# Nanobody designs against a Bacteroidales nucleotidyltransferase

Target nucleotidyltransferase sequence: MKLIELNLQRILDLCRKHKVKTLSVFGSILTDRFNDQSDVDLLVDFEPIDHDTFDYVGNYFDLKDSLEQLFNRKVDLIEYGKNLNPIFKALVDKKKQLIYG

Starting nanobody (VHH), numbered sequentially along the chain: QVQLVESGGGLVQAGGSLRLSCAASGSGISIYAAGWYRQAPGKQREVVATSDGEGYTNYADSVKGRFTISRDNDKNTVDLQMNNLKPEDTADYYCRARIFSLRSGGDDYWGQGTQVTVSS

In silico complex, binder last:
């Protein structure tokens, strides 16, 4: 996980800015298969928000864009919750690593 | 493959109206969050309006009350109704959407853009 370690402070700053509750890595970054062409797979859970005063969709897109700029590659930013396929959720829960929260 | 295609841009006089449409194509897909962005010459891309899958919408202060984002889940479209247009609304307008697909469970896509020019 050198990519995460090298960028850790900036990742933490982005998480605070974008109201992230938890951020975890999963997928190839936790394996020897991770390389310069690999996507970065992230699992995010956001702090509770007031939809009347906070642009949830804009915040999600801004965080994803900022992480892609930081890592100079595609980021798969997956939300933990109701939009997640239950079979996929069970597999990720077994093989994720917390990096913020 | 999933594609987002914008339409409805063009030249309009100040005070006029345009309706932009963004259509998602592909088999076995659904839009569950979307937004319209714009980029004027020499400026950074900015969010104009967003819509989530539960009916919540948000607007940039500069367009609030004049622009309306709407969705049609049956047609997989996201529209932006722009009323009372001003010269400062001149920009390239881009659709962005989070789309469920059979392969990944979700990803986001950009359209190629449609130009809006508002003349005084």

All structures and binding outcomes here were computed, and none was measured.

1. Changing Asp108 to Phe in the nanobody's CDR3 was predicted to destabilize the complex relative to the starting design, the first baseline. The aspartate had rested against target Phe61 and Lys64, forming a salt bridge with the lysine. The variant could not be placed reliably, perhaps because a phenyl ring offered that charge no partner.

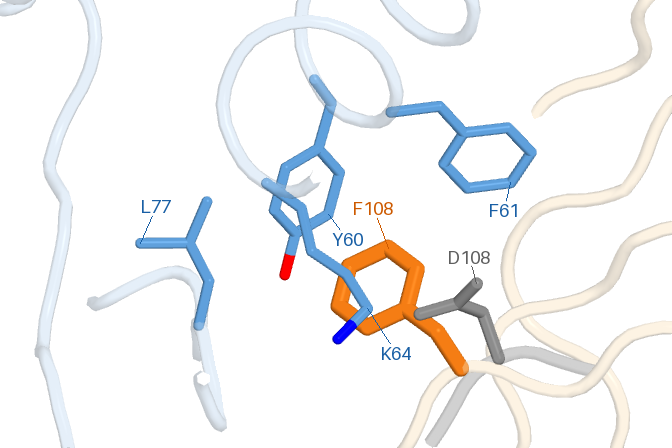
Asp108 to Phe near target Tyr60, Phe61 and Lys64, with the old side chain gray, the new one orange and target residues blue. Dashes in these pictures mark polar contacts in a single prediction; the discussion ignores those that don't recur across predictions.

2. Ala34 to Phe, in CDR1, left the ranking about level, and the baseline stayed. Both side chains only grazed target Val57 and Phe61, so the extra bulk apparently added little to the interface.

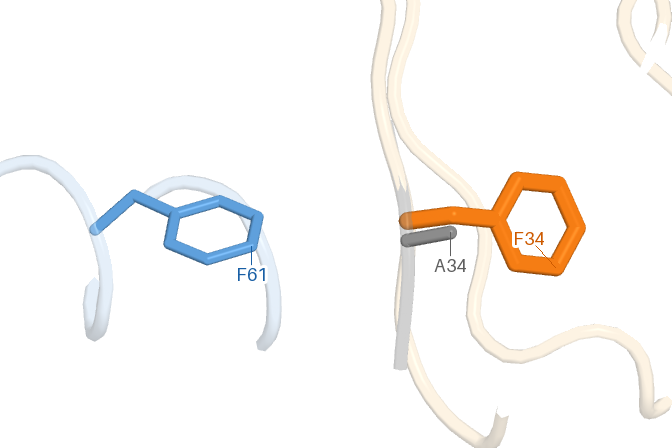
Ala34 to Phe beside target Phe61.

3. With Arg96 to Lys in CDR3, the design ranked lower. The arginine had lain against target Phe61 and paired with Asp65. Lysine kept the charge but gave no dependable binding geometry, suggesting that the reach or flat guanidinium group of arginine also mattered.

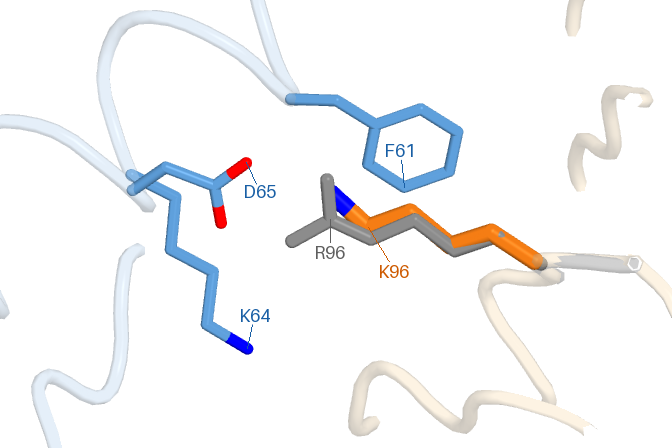
Arg96 to Lys, overlaid on the earlier design's pose, with target Phe61, Lys64 and Asp65.

4. Asn58 to His, in CDR2, improved the modelled interface and became the baseline. Asparagine had touched only Asp55 in a target loop. Histidine kept that contact, leaned against Phe54 and hydrogen-bonded to the backbone of target His51 and Phe54. A polar ring plausibly suited a loop offering both backbone groups and an aromatic surface.

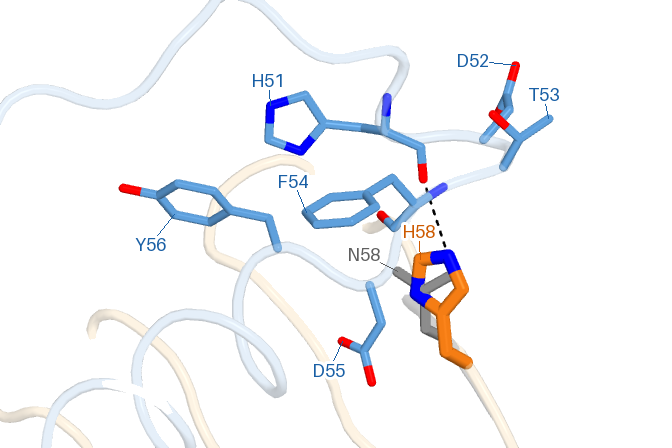
Asn58 to His along target residues His51 to Tyr56.

5. Asp108 to Trp made a far poorer predicted binder. As with phenylalanine, the salt bridge to target Lys64 was no longer possible and the pose became uncertain. The larger ring may also have been harder to accommodate beside target Phe61.

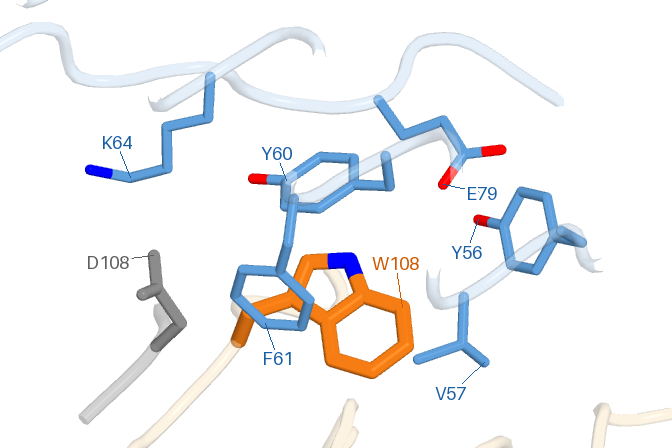
Asp108 to Trp near target Tyr60, Phe61 and Lys64.

6. Together, Asp107 to Lys and Asp108 to Gln in CDR3 were predicted to weaken binding. Asp107 had formed salt bridges with target Lys64 and Lys74, while the new lysine found no lasting partner. Gln108 stayed against target Phe61 and Lys64, with a hydrogen bond replacing the salt bridge. Nanobody Phe100 and Leu102 gained contacts with target Asn83 and Asn85, respectively, which apparently did not offset the lost charge pairing.

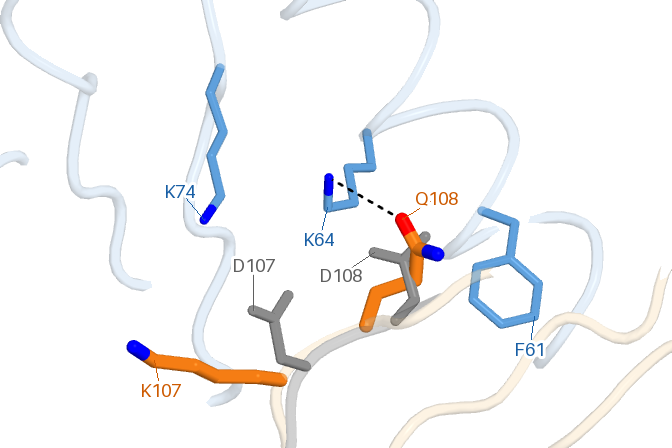
Asp107 to Lys and Asp108 to Gln with target Phe61, Lys64 and Lys74.

7. The modelled interface deteriorated with Asp52 to Ser in CDR2 and Arg98 to His in CDR3. Ser52 lost the aspartate's hydrogen bond to target His51 and merely brushed Val57. His98 still lay against target Tyr60 and Phe61 but lacked the arginine's salt bridge to Glu79. Nanobody His58 also lost its backbone hydrogen bonds, so several losses could have contributed.

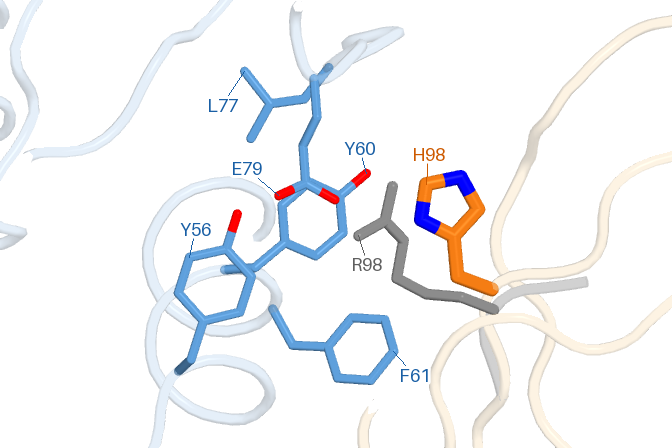
Arg98 to His near target Tyr60, Phe61 and Glu79.

8. Ala97 to Tyr and Arg98 to Tyr, neighbours in CDR3, ranked below the baseline. Ala97 had only skimmed target Phe61, while Arg98 had engaged Tyr60, Phe61 and Glu79. No reliable pose emerged. Adjacent large rings may have crowded the target helix, though neither change was tested alone.

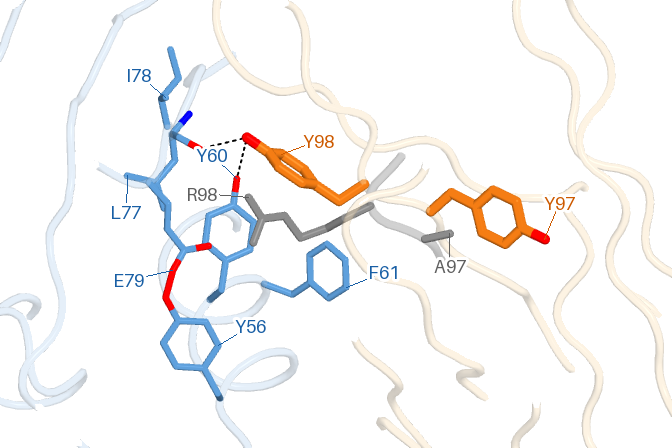
Ala97 to Tyr and Arg98 to Tyr near target Tyr60, Phe61 and Glu79.

9. Arg103 to Tyr with Asp107 to Phe, both in CDR3, left predicted binding essentially unchanged, and neither was kept. Tyr103 made lighter contact with target Phe88 than the arginine had. Phe107 gave up the salt bridges to target Lys64 and Lys74 and settled against Asp76 and Ile78. New packing and relief of the repulsion from Asp76 may have balanced the losses.

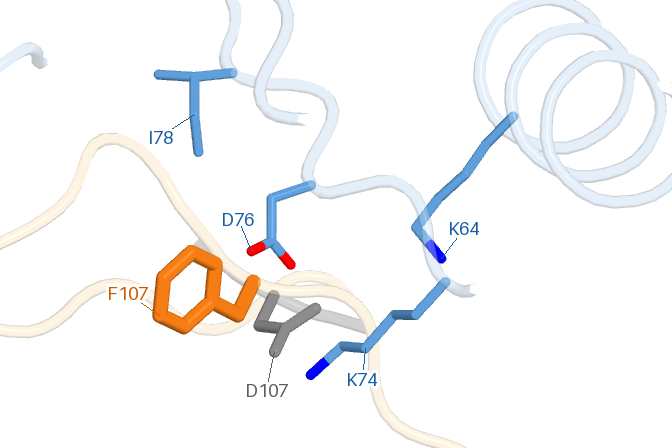
Asp107 to Phe among target Lys64, Lys74, Asp76 and Ile78.

10. Arg98 to Trp and Arg103 to Val also ranked about level, leaving the baseline in place. Trp98 kept contact with target Tyr60 but not Phe61 or Glu79, and Val103 no longer reached Phe88. Nanobody Ala33 gained contact with target Phe61. Neither arginine therefore seemed indispensable.

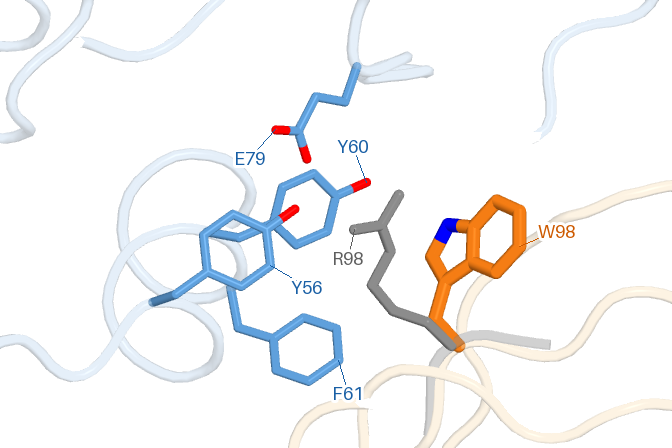
Arg98 to Trp with target Tyr56, Tyr60, Phe61 and Glu79.

11. Arg96 to Leu was predicted to destabilize the complex greatly. Leucine could in principle cover an aromatic ring such as target Phe61, but could not pair with Asp65, and the model found no convincing pose. Alongside the lysine result, this suggested that both the charge and the shape of arginine counted.

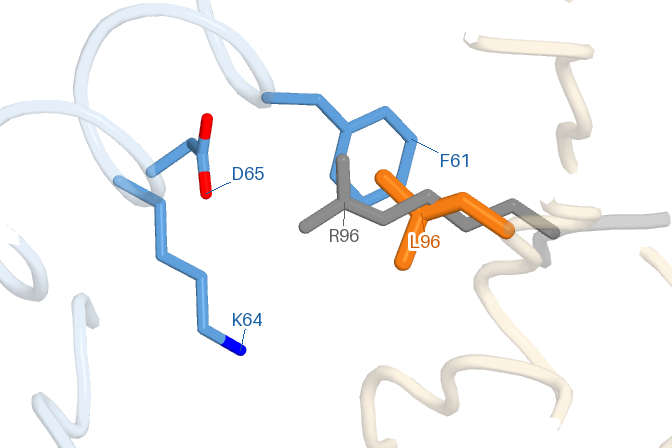
Arg96 to Leu near target Phe61, Lys64 and Asp65.

12. Combining Arg96 to Ile with Asp108 to Thr gave a much poorer predicted binder. The original residues had both touched target Phe61 and formed salt bridges with Asp65 and Lys64, respectively. Their short, uncharged replacements left the pose uncertain, plausibly because neither charge on that helix could be matched as before.

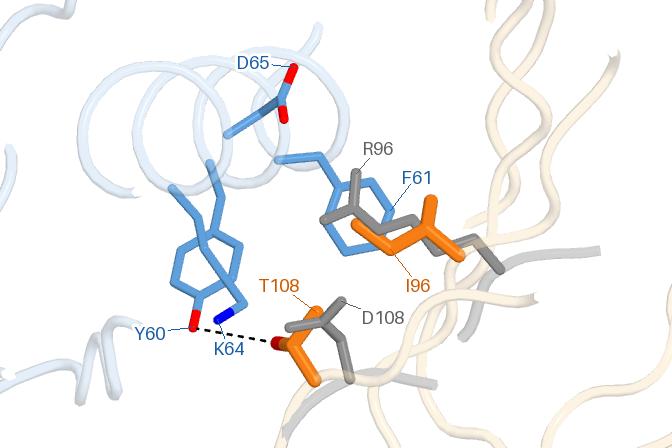
Arg96 to Ile and Asp108 to Thr with target Tyr60, Phe61, Lys64 and Asp65.

13. The design with Ala34 to Trp and Arg96 to His ranked far lower. Ala34 had been marginal, just reaching target Val57, whereas Arg96 had engaged Phe61 and Asp65. The variant had no trustworthy placement. Given the earlier changes at these positions, losing the arginine was the likelier cause, although a clash from tryptophan was not excluded.

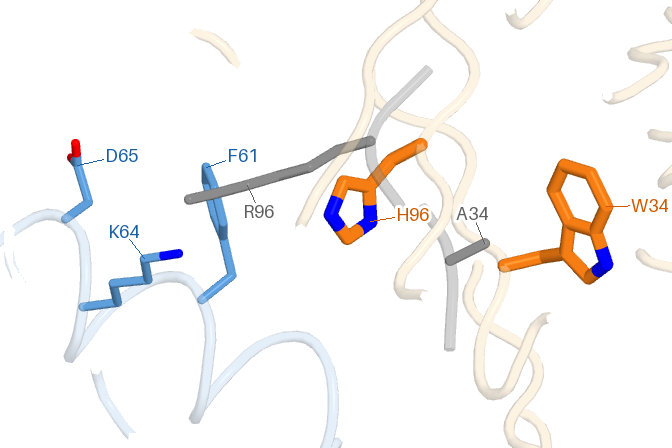
Ala34 to Trp and Arg96 to His with target Phe61, Lys64 and Asp65.

14. With Arg98 to Ser, the nanobody was predicted to bind more weakly. Serine stayed against target Tyr60 and Phe61 and hydrogen-bonded to the tyrosine, but lost the Glu79 salt bridge. Nanobody His58 also let go of target His51 and Phe54. A small polar side chain may have covered the aromatic patch too poorly to compensate.

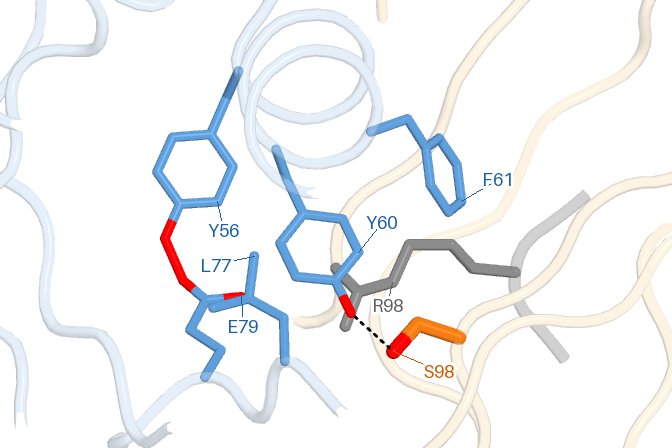
Arg98 to Ser near target Tyr60, Phe61 and Glu79.

15. Tyr32 to Asn in CDR1, paired with Arg98 to His, made the modelled interface deteriorate. Tyr32 had only grazed target Glu79 and Asn83, while asparagine hydrogen-bonded to Asn83. His98 again touched target Tyr60 and Phe61 without bridging to Glu79, and nanobody His58 lost its hold on target His51 and Phe54. The new bond was apparently insufficient compensation.

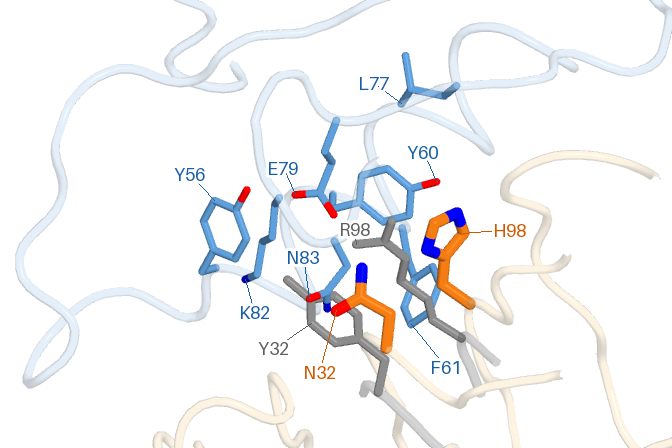
Tyr32 to Asn and Arg98 to His near target Tyr60, Phe61, Glu79 and Asn83.

16. Tyr32 to His with Arg98 to Leu was predicted to stabilize the complex, and this design became the baseline. His32 both hydrogen-bonded to and rested against target Asn83. Leu98 only lightly touched target Tyr60 and Phe61, and the Glu79 salt bridge and the backbone bonds of nanobody His58 were gone. Leucine may have suited the aromatic surroundings, but the contacts did not fully explain the gain, and neither change could be credited alone.

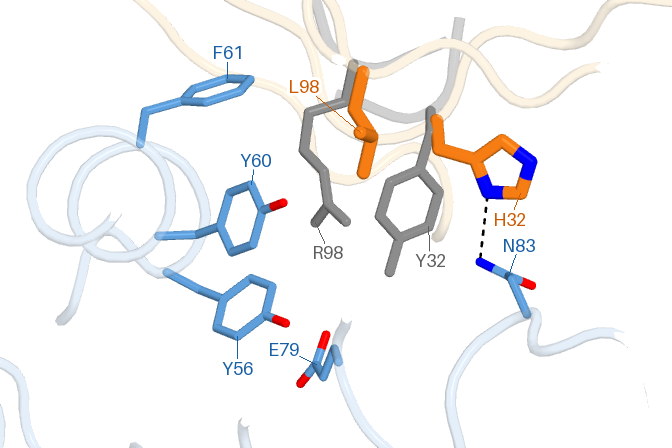
Tyr32 to His and Arg98 to Leu near target Tyr60, Phe61, Glu79 and Asn83.

17. Thr50 to Tyr in CDR2 and Leu98 to Ile together ranked far below the new baseline. Thr50 had fitted against target Asp55 and Val57, hydrogen-bonding to the aspartate, while Leu98 had made only faint contacts. The complex could no longer be modelled with confidence. Tyrosine may have been too large for the threonine's space, though isoleucine's branching could also have contributed.

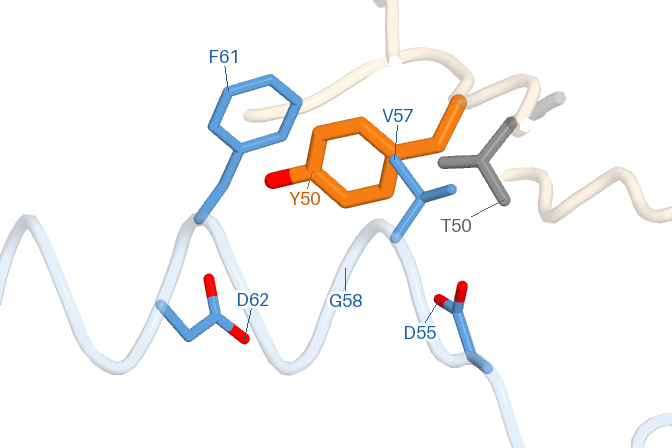
Thr50 to Tyr near target Asp55, Val57, Gly58 and Phe61.

18. His32 to Lys made little difference to predicted binding, so histidine stayed. Lysine lost the interaction with target Asn83 and found no stable substitute, while nanobody His58 regained its contacts with target His51 and Phe54. These effects may have cancelled, or the Asn83 bond may have contributed little.

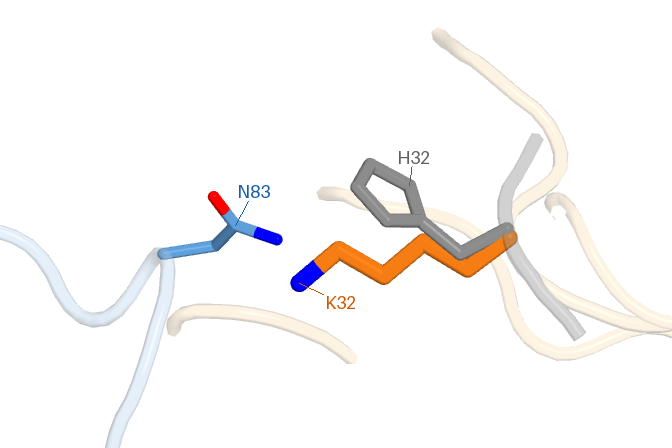
His32 to Lys beside target Asn83.

19. Ala33 to Leu in CDR1 and Gly105 to Pro in CDR3 were predicted to make binding much tighter, and both were kept. Alanine had touched only target Val57, whereas leucine nestled among Tyr56, Val57, Tyr60 and Phe61 of the target helix. Glycine had no steady contact, whereas proline lay against target Ile78 and Phe88. Nanobody His32 gained a hydrogen bond to target Glu79. Added hydrophobic burial probably outweighed new like-charge approaches, of nanobody Arg96 to target Lys64 and nanobody Asp108 to target Asp65, but the share of each change was unresolved.

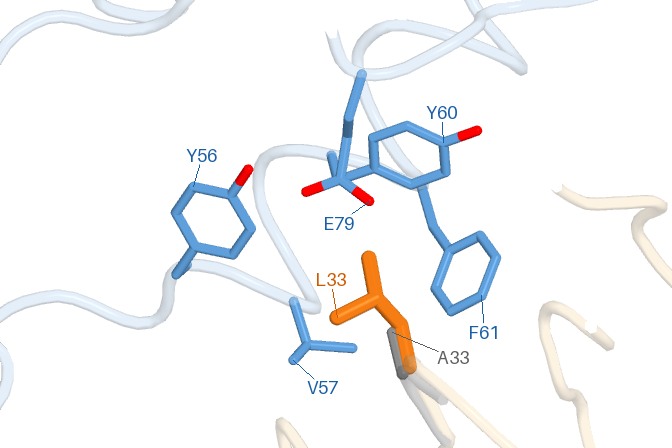
Ala33 to Leu among target Tyr56, Val57, Tyr60, Phe61 and Glu79.

Design 19 was the best overall, ranking far above the start with a confidently modelled interface. It carried Tyr32 to His, Ala33 to Leu, Asn58 to His, Arg98 to Leu and Gly105 to Pro.

Final nanobody sequence: QVQLVESGGGLVQAGGSLRLSCAASGSGISIHLAGWYRQAPGKQREVVATSDGEGYTHYADSVKGRFTISRDNDKNTVDLQMNNLKPEDTADYYCRALIFSLRSPGDDYWGQGTQVTVSS

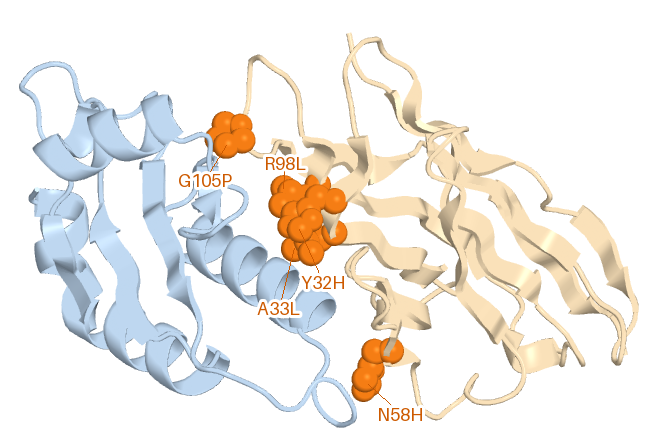
The final complex, with the target pale blue, the nanobody pale orange and side chains differing from the start as orange spheres.

The predictions favored covering the target's hydrophobic helix face (Tyr56, Val57, Tyr60 and Phe61) with leucines at nanobody positions 33 and 98, and its Ile78 and Phe88 with proline at 105, although each arrived alongside another change. They also favored matching the helix's charges, with nanobody Arg96 opposite target Asp65 and nanobody Asp108 opposite target Lys64. Near target Asp55, the preferred nanobody residues were a small hydrogen-bonding threonine at 50 and histidine at 58, though the latter's backbone bonds did not persist. Nanobody positions 32, 34, 103 and 107 appeared more tolerant. The predictions argued against replacing Arg96, even with lysine, against aromatic rings at 108, against serine or histidine at 98 and, less certainly, against a bulky residue at 50.